The target is the ribonuclease VapC from Planctomycetota, a member of a family known from bacterial toxin–antitoxin systems. The site combines helical surface with neighbouring loops and a little strand, and the binder is a nanobody.

Target sequence: MSDVVVDSSVVAKWFAPEPNSVKARRLLKDVPAAGDRLVILDLAFAEVANAIWNKHRRKLMTRAEAEGSIANLLNSPLHAESAARLLKSAFEIAVKYDRAVYDAMFVALAHDLGIKGVTADEPLYNTTHADFPQIMLLRNWP

Starting nanobody: QVQLQESGGGLVQAGGSLRLSCAASGNTNATLNMGWYRQAPGKEREFVAAIIIFNITAYADSVKGRFTISRDNAKNTVYLQMNSLKPEDTAVYYCASLRYRYWGQGTQVTVSS

This is the structural model for those sequences.
Amino acid sequence: MSDVVVDSSVVAKWFAPEPNSVKARRLLKDVPAAGDRLVILDLAFAEVANAIWNKHRRKLMTRAEAEGSIANLLNSPLHAESAARLLKSAFEIAVKYDRAVYDAMFVALAHDLGIKGVTADEPLYNTTHADFPQIMLLRNWP
Amino acid sequence: QVQLQESGGGLVQAGGSLRLSCAASGNTNATLNMGWYRQAPGKEREFVAAIIIFNITAYADSVKGRFTISRDNAKNTVYLQMNSLKPEDTAVYYCASLRYRYWGQGTQVTVSS
Repeated sequence: MSDVVVDSSVVAKWFAPEPNSVKARRLLKDVPAAGDRLVILDLAFAEVANAIWNKHRRKLMTRAEAEGSIANLLNSPLHAESAARLLKSAFEIAVKYDRAVYDAMFVALAHDLGIKGVTADEPLYNTTHADFPQIMLLRNWP
Repeated sequence: QVQLQESGGGLVQAGGSLRLSCAASGNTNATLNMGWYRQAPGKEREFVAAIIIFNITAYADSVKGRFTISRDNAKNTVYLQMNSLKPEDTAVYYCASLRYRYWGQGTQVTVSS
């Protein structure tokens, strides 16, 4: 197994009971157990934190639970890569596939590193996987 | 930066027990995401056990039910309790920081029949 890129959609599932929450935590277990790293964009921490904040705002999570989730996020086995270094390639992907630049940055990272990228965003997968076969849906994680 | 020091290895008879320790230094939360690996002569390094966030633990099939990983965050130390040892468990055991890919120096475990 190699290092695996994950996006905020995968990491957010660690903190809430959603479809594929079991697969997201299995990914969290499997990759480090193989001696490999989970790789994420630095900006994705803010995206996950915003998802946690929104659950708290919607009263799906107490303040204590949300603060605990932020602490766990900060202490997770995630290796962060700079989003800024990928900006040009991500912009090209965003234009070609009509996707937001921050979604395209995930694809750009997996491509740049030449490794598998796992996402729970089905529209992103459906529009990009033909040209980026390293992109995989979380639900297909073994 | 972060330094990892294994201890607790040695010679033990089959069926015996050992407890390995991995002490982390460098004033960090290095023990939150730690693993144990081993390498027998002439073999590639293989996964043994890991402990990560949410108290998720993982074990290689060959050690499930016999080995237990745990941690003491106050001491920045991770432990591997190895029970019912077999000659096949003979190897150099390494602890590793899973987030940063730092490795310890290794500790020898030898299980005689």

Positions are numbered sequentially along each chain, with no antibody scheme. Every structure and outcome here is a computer prediction, and none is a laboratory measurement. Each variant is built on the best design so far, called the reference, and compared with it.

## Tyrosine at 54, tryptophan at 101

Does the nanobody become a weaker binder with tyrosine in place of Phe54 and tryptophan in place of Arg101? Yes, it is predicted to be far weaker. In the starting design, Phe54 of CDR2 lies against the target's Trp14, Phe15, Arg25, Leu28 and Asn72, while Arg101 of CDR3 forms a salt bridge with target Asp3. The variant has no reliable modelled placement, and this comparison alone cannot tell us which change is responsible.

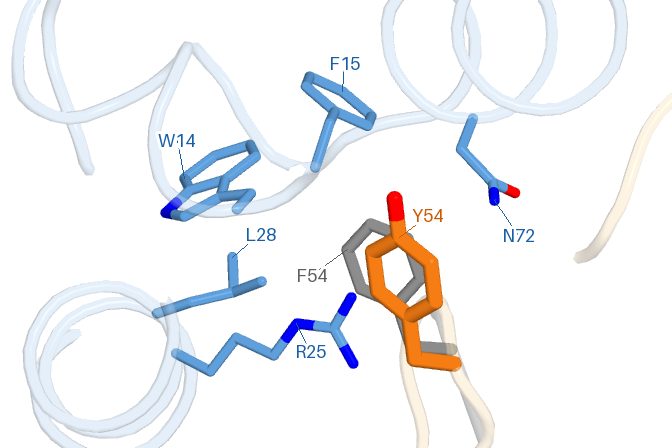
Tyrosine in place of Phe54 near target Trp14, Phe15 and Leu28, with the old side chain gray, the new one orange and target residues blue. Each close-up shows one of several predicted models, with close polar atoms joined by dashes; the description keeps to bonds found in a majority of the models.

## Histidine at 33, asparagine at 54

Is complex formation favoured or disfavoured by histidine in place of Asn33 and asparagine in place of Phe54? Strongly disfavoured, the prediction says. Asn33 of CDR1 hydrogen-bonds to the backbone of target Asn75 and touches Pro77. Histidine may not reproduce that geometry, and a small polar residue at 54 would cover the target's aromatic rings poorly. With no dependable arrangement of the complex, both explanations remain conjecture.

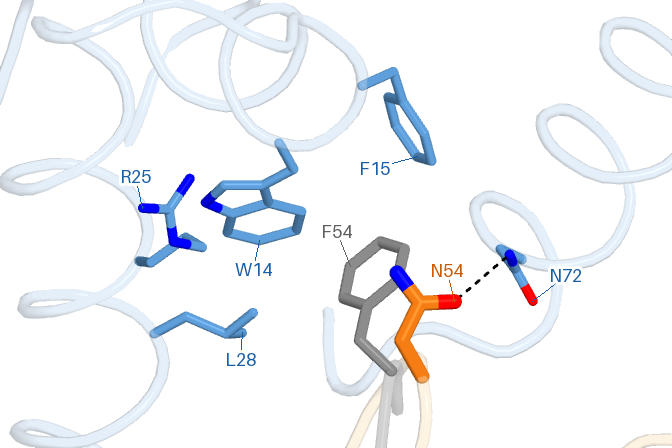
Asparagine in place of Phe54, with target Trp14, Phe15 and Leu28.

## Tryptophan at 101

Imagine a variant differing from the reference only by tryptophan in place of Arg101. How would its affinity compare? Predicted affinity is higher, and this becomes the reference. Arginine pairs with target Asp3 but also sits beside the like charge of target Arg37. Tryptophan gives up the salt bridge and lays its ring against the target's Pro32, Gly35 and Arg37, while binder Ile56 loses touch with target Leu28.

Broader packing and relief from repulsion plausibly outweigh the losses. The result also casts suspicion on Tyr54 in the first variant.

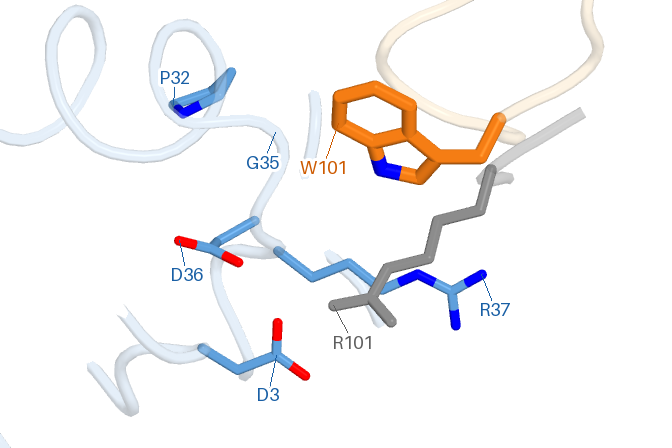
Tryptophan in place of Arg101, with target Asp3, Pro32, Gly35 and Arg37.

## Leucine at 54, isoleucine at 57

In what direction, if any, do leucine in place of Phe54 and isoleucine in place of Thr57 move binding? Upward in the prediction, so both join Trp101 in the reference. Leu54 keeps the target's Trp14, Phe15, Arg25 and Asn72 but lets go of Leu28, which binder Ile56 regains. Trp101 now reaches target Asp36, and Ile53 leaves target Trp14.

Position 57 only grazes target Lys29 before and after. A compact leucine may let CDR2 settle better, but neither change is tested alone, so the credit belongs to the pair.

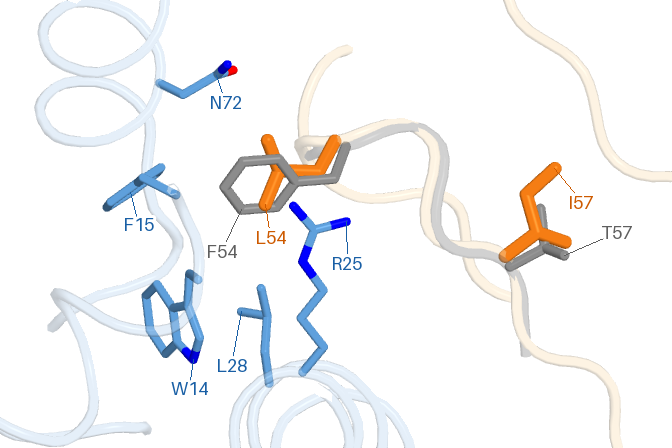
Leucine in place of Phe54 and isoleucine in place of Thr57, with target Trp14, Phe15 and Arg25.

## Phenylalanine at 53 and 54

What is the verdict on phenylalanine in place of both Ile53 and Leu54? Very unfavourable, with much weaker predicted binding. Ile53 rests on the target's Leu28, Asn75, Ser76 and Pro77. Phe53 leaves Asn75 and spreads onto Trp14, Phe15 and Asn72, while Phe54 retains only Asn72.

Binder Ile56 loses target Leu28, and Arg99 loses its hydrogen bond to the target's Ser76 backbone, although Arg99 and Asn29 gain contacts with target Asn75. Since the starting design accommodates Phe54, the likely trouble is two rings competing for one patch.

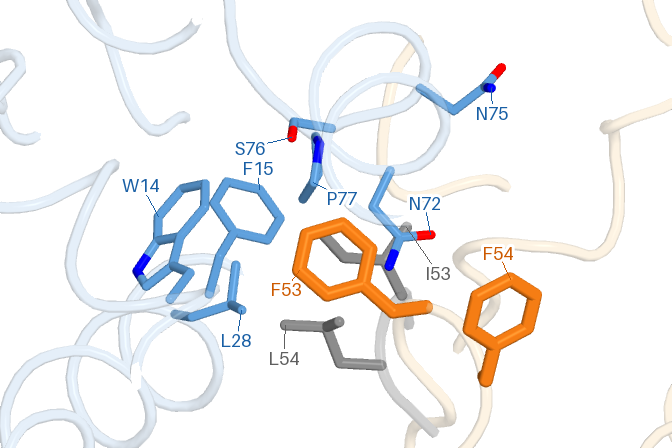
Phenylalanine in place of Ile53 and Leu54, with target Trp14, Phe15, Asn72 and Pro77.

## Leucine at 52

Would leucine in place of Ile52 make a weaker binder? No, just an equivalent one by prediction, and the reference keeps isoleucine. Both isomers touch target Leu28 from CDR2, and leucine also reaches target Lys29. Either shape seems to provide enough hydrophobic cover, and the extra contact brings no evident gain.

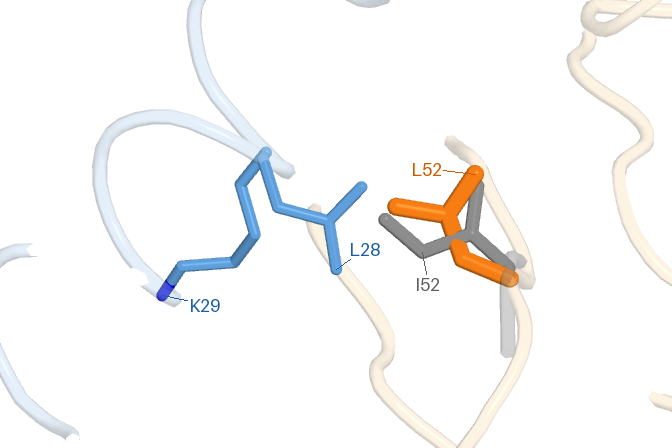
Leucine in place of Ile52, with target Leu28 and Lys29.

## Phenylalanine at 32

Does phenylalanine in place of Leu32 favour or disfavour the complex? Neither; predicted formation is essentially unaffected, and leucine stays. This CDR1 position leans on target Asn75 with either side chain. The larger ring finds no new partner, which may be why its additional hydrophobic surface earns nothing.

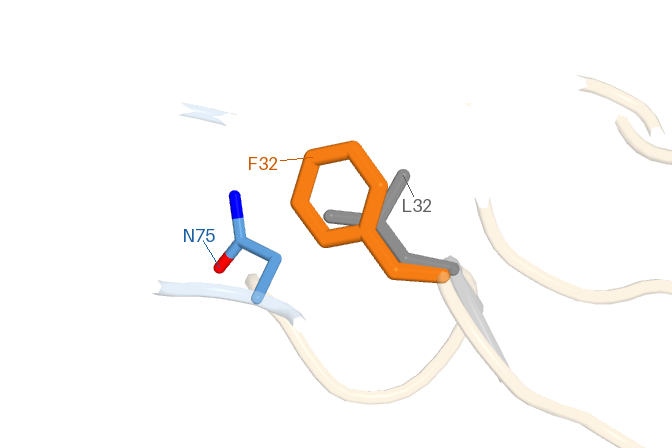
Phenylalanine in place of Leu32, with target Asn75.

## Valine at 53

Picture the reference with only valine in place of Ile53. How does its affinity compare? It is predicted to be lower. Valine, one carbon shorter, still touches the target's Asn75 and Ser76 but no longer reaches Leu28 or Pro77. Those are the nonpolar partners, so isoleucine's value probably lies in bridging them.

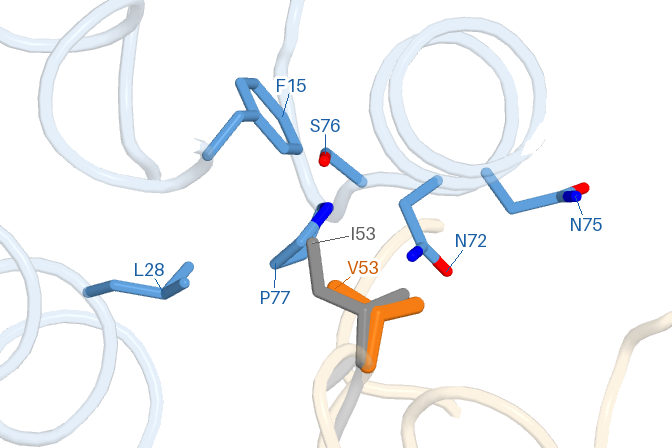
Valine in place of Ile53, with target Leu28, Asn75, Ser76 and Pro77.

## Serine at 29, valine at 53

Which way, if at all, does binding move with serine in place of Asn29 and valine in place of Ile53? Downward, as modelled. Val53 again misses target Leu28 and Pro77. In CDR1, Asn29 hydrogen-bonds to target Asn75, whereas the shorter serine hardly reaches it. Valine alone already gives a setback, so we cannot assign a separate cost to the missing bond.

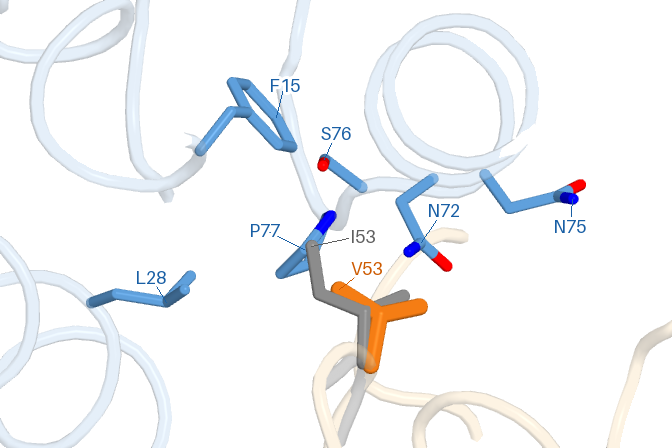
Valine in place of Ile53, with target Leu28, Asn72 and Pro77.

## Tyrosine at 54, leucine at 56

What should we make of tyrosine in place of Leu54 together with leucine in place of Ile56? Unfavourable, with a large predicted loss of binding. Tyr54 keeps all of leucine's partners and adds target Leu28. Leu56 holds the target's Arg25 and Leu28 but drops Lys29.

These modest shifts do not explain so large a fall. Both variants containing Tyr54 fare badly, suggesting that its hydroxyl is awkward to bury here, though it never appears as a lone change.

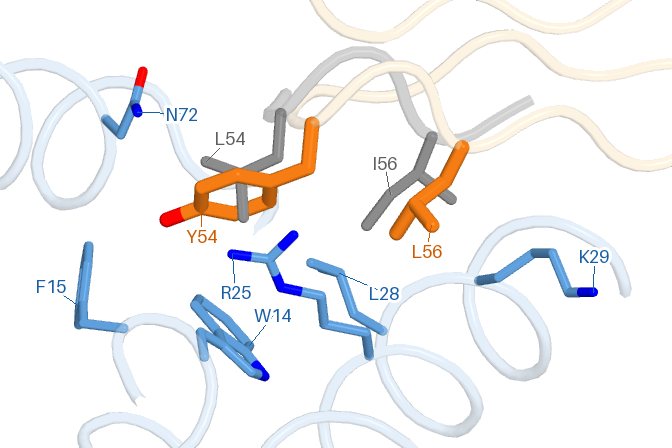
Tyrosine in place of Leu54 and leucine in place of Ile56, with target Trp14, Arg25, Leu28 and Lys29.

## Aspartate at 55

Might aspartate in place of Asn55 weaken the binder? No, the two are predicted to bind about equally, and asparagine is retained. Although it lies between two CDR2 residues that touch the target, position 55 makes no lasting contact in either form. The new negative charge apparently has nothing to pair with or repel.

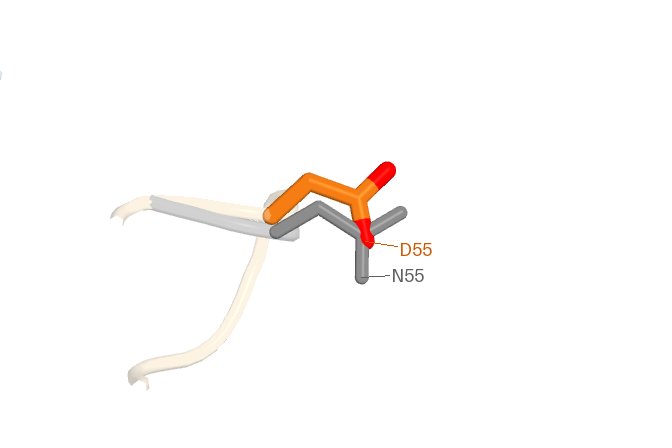
Aspartate in place of Asn55, with no target residue near enough to draw.

## Tyrosine at 32, glycine at 99

Is the complex favoured or disfavoured by tyrosine in place of Leu32 and glycine in place of Arg99? Heavily disfavoured in the prediction. Arg99 of CDR3 hydrogen-bonds to the target backbone at Leu74 and Ser76 and lies along Pro77. Glycine loses both bonds and scarcely brushes the proline, and binder Asn29 loses its bond to target Asn75.

Tyr32 still touches Asn75, as the tolerated phenylalanine does. Removing the arginine side chain is therefore the likelier cause, though it is not isolated.

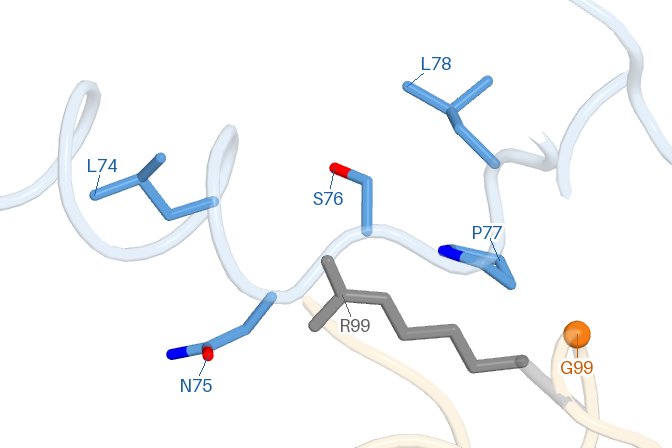
Glycine in place of Arg99, with target Leu74, Ser76 and Pro77.

## Leucine at 52, valine at 56

Suppose we put leucine in place of Ile52 and valine in place of Ile56. How would affinity compare? It is computed to be roughly unchanged, so neither change is kept. Leu52 again adds target Lys29, and Val56 preserves the contacts with target Arg25, Leu28 and Lys29. Ile53 picks up target Trp14, and Arg99 lies closer against target Asn75 and Ser76. Shortening seems tolerable at 56, unlike at 53, perhaps because no partner slips out of reach.

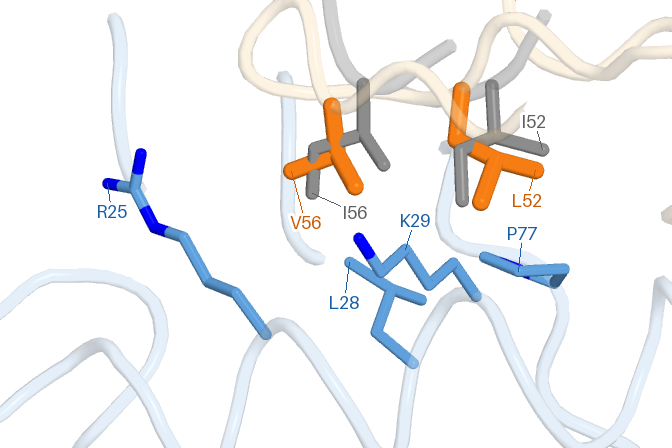
Valine in place of Ile56 and leucine in place of Ile52, with target Arg25, Leu28 and Lys29.

## Tyrosine at 29, lysine at 99

In which direction, if any, do tyrosine in place of Asn29 and lysine in place of Arg99 shift binding? In neither; predicted binding stays put, as does the reference. Tyr29 gives up the hydrogen bond to target Asn75, which therefore looks dispensable. Lys99 preserves the bonds to the target's Leu74 and Ser76 backbone and the contact with Pro77. A long, positive side chain that donates hydrogen bonds to backbone carbonyls appears to be what matters.

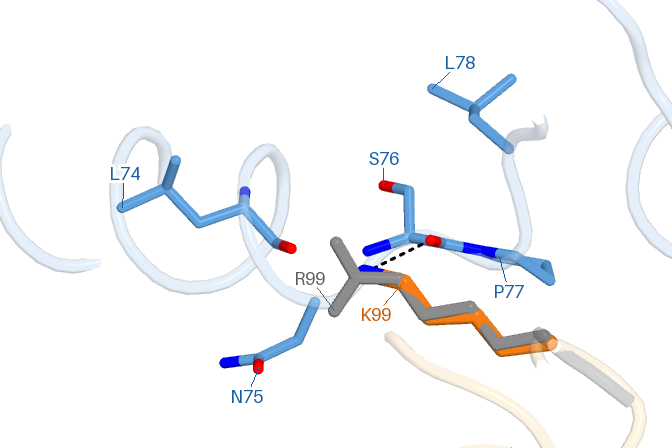
Lysine in place of Arg99, with target Leu74, Ser76 and Pro77.

## Glutamate at 98, alanine at 100

What is the verdict on glutamate in place of Leu98 and alanine in place of Tyr100? Sharply unfavourable for predicted binding. Leu98 of CDR3 sits against target Pro32, a nonpolar ring offering a carboxylate no partner. Tyr100 has no consistent target contact but might support the loop's shape. The variant cannot be placed with confidence, so either change could be responsible.

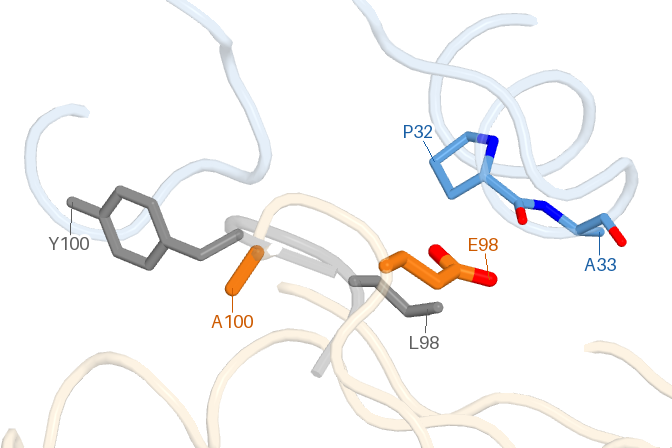
Glutamate in place of Leu98 and alanine in place of Tyr100, laid onto the earlier design's pose, with target Pro32 and Ala33.

## Glutamine at 32

Does glutamine in place of Leu32 leave us with a weaker binder? No, it is expected to be equivalent, and the reference stands. Glutamine rests on target Asn75 just as leucine and phenylalanine do. With aliphatic, aromatic and polar side chains faring alike, this contact seems to ask little of the chemistry.

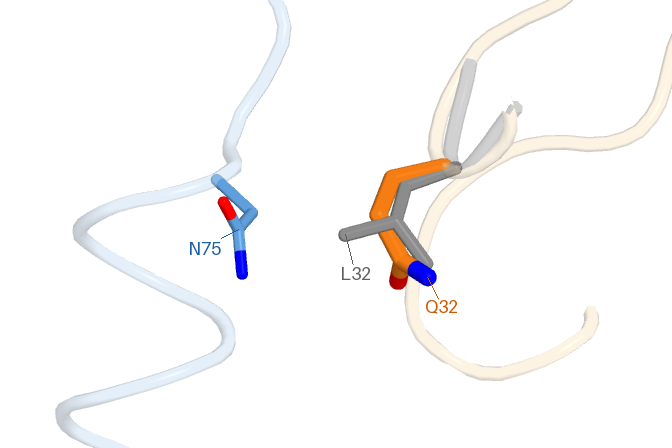
Glutamine in place of Leu32, with target Asn75.

## The resulting design

The best design overall carries leucine in place of Phe54, isoleucine in place of Thr57 and tryptophan in place of Arg101. It is predicted to bind far better than the starting nanobody, with moderate confidence in the modelled interface.

Final nanobody: QVQLQESGGGLVQAGGSLRLSCAASGNTNATLNMGWYRQAPGKEREFVAAIIILNIIAYADSVKGRFTISRDNAKNTVYLQMNSLKPEDTAVYYCASLRYWYWGQGTQVTVSS

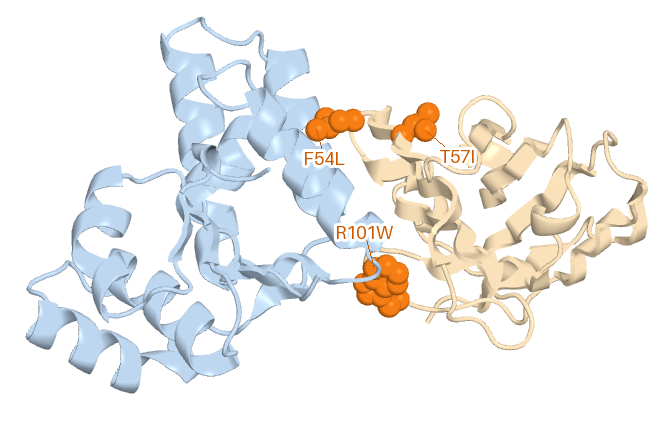
The whole final complex, with the target pale blue, the binder pale orange and side chains that differ from the start as orange spheres.

So what does this target want from a binder? The predictions favour moderately sized hydrophobic residues in CDR2: isoleucine at 53 bridging target Leu28 and Pro77, leucine at 54 against target Trp14 and Phe15 (with Ile57 alongside), and aliphatic side chains at 52 and 56 covering target Leu28. In CDR3 they favour tryptophan at 101 across target Pro32 to Arg37, and arginine or lysine at 99 bonding to the target's Leu74 and Ser76 backbone. Positions 29, 32 and 55 look permissive.

They argue against shortening Ile53 and against adjacent phenylalanines at 53 and 54. On evidence from paired changes only, they also favour keeping Asn33, Leu98 and Tyr100, and avoiding tyrosine or asparagine at 54 and glycine at 99.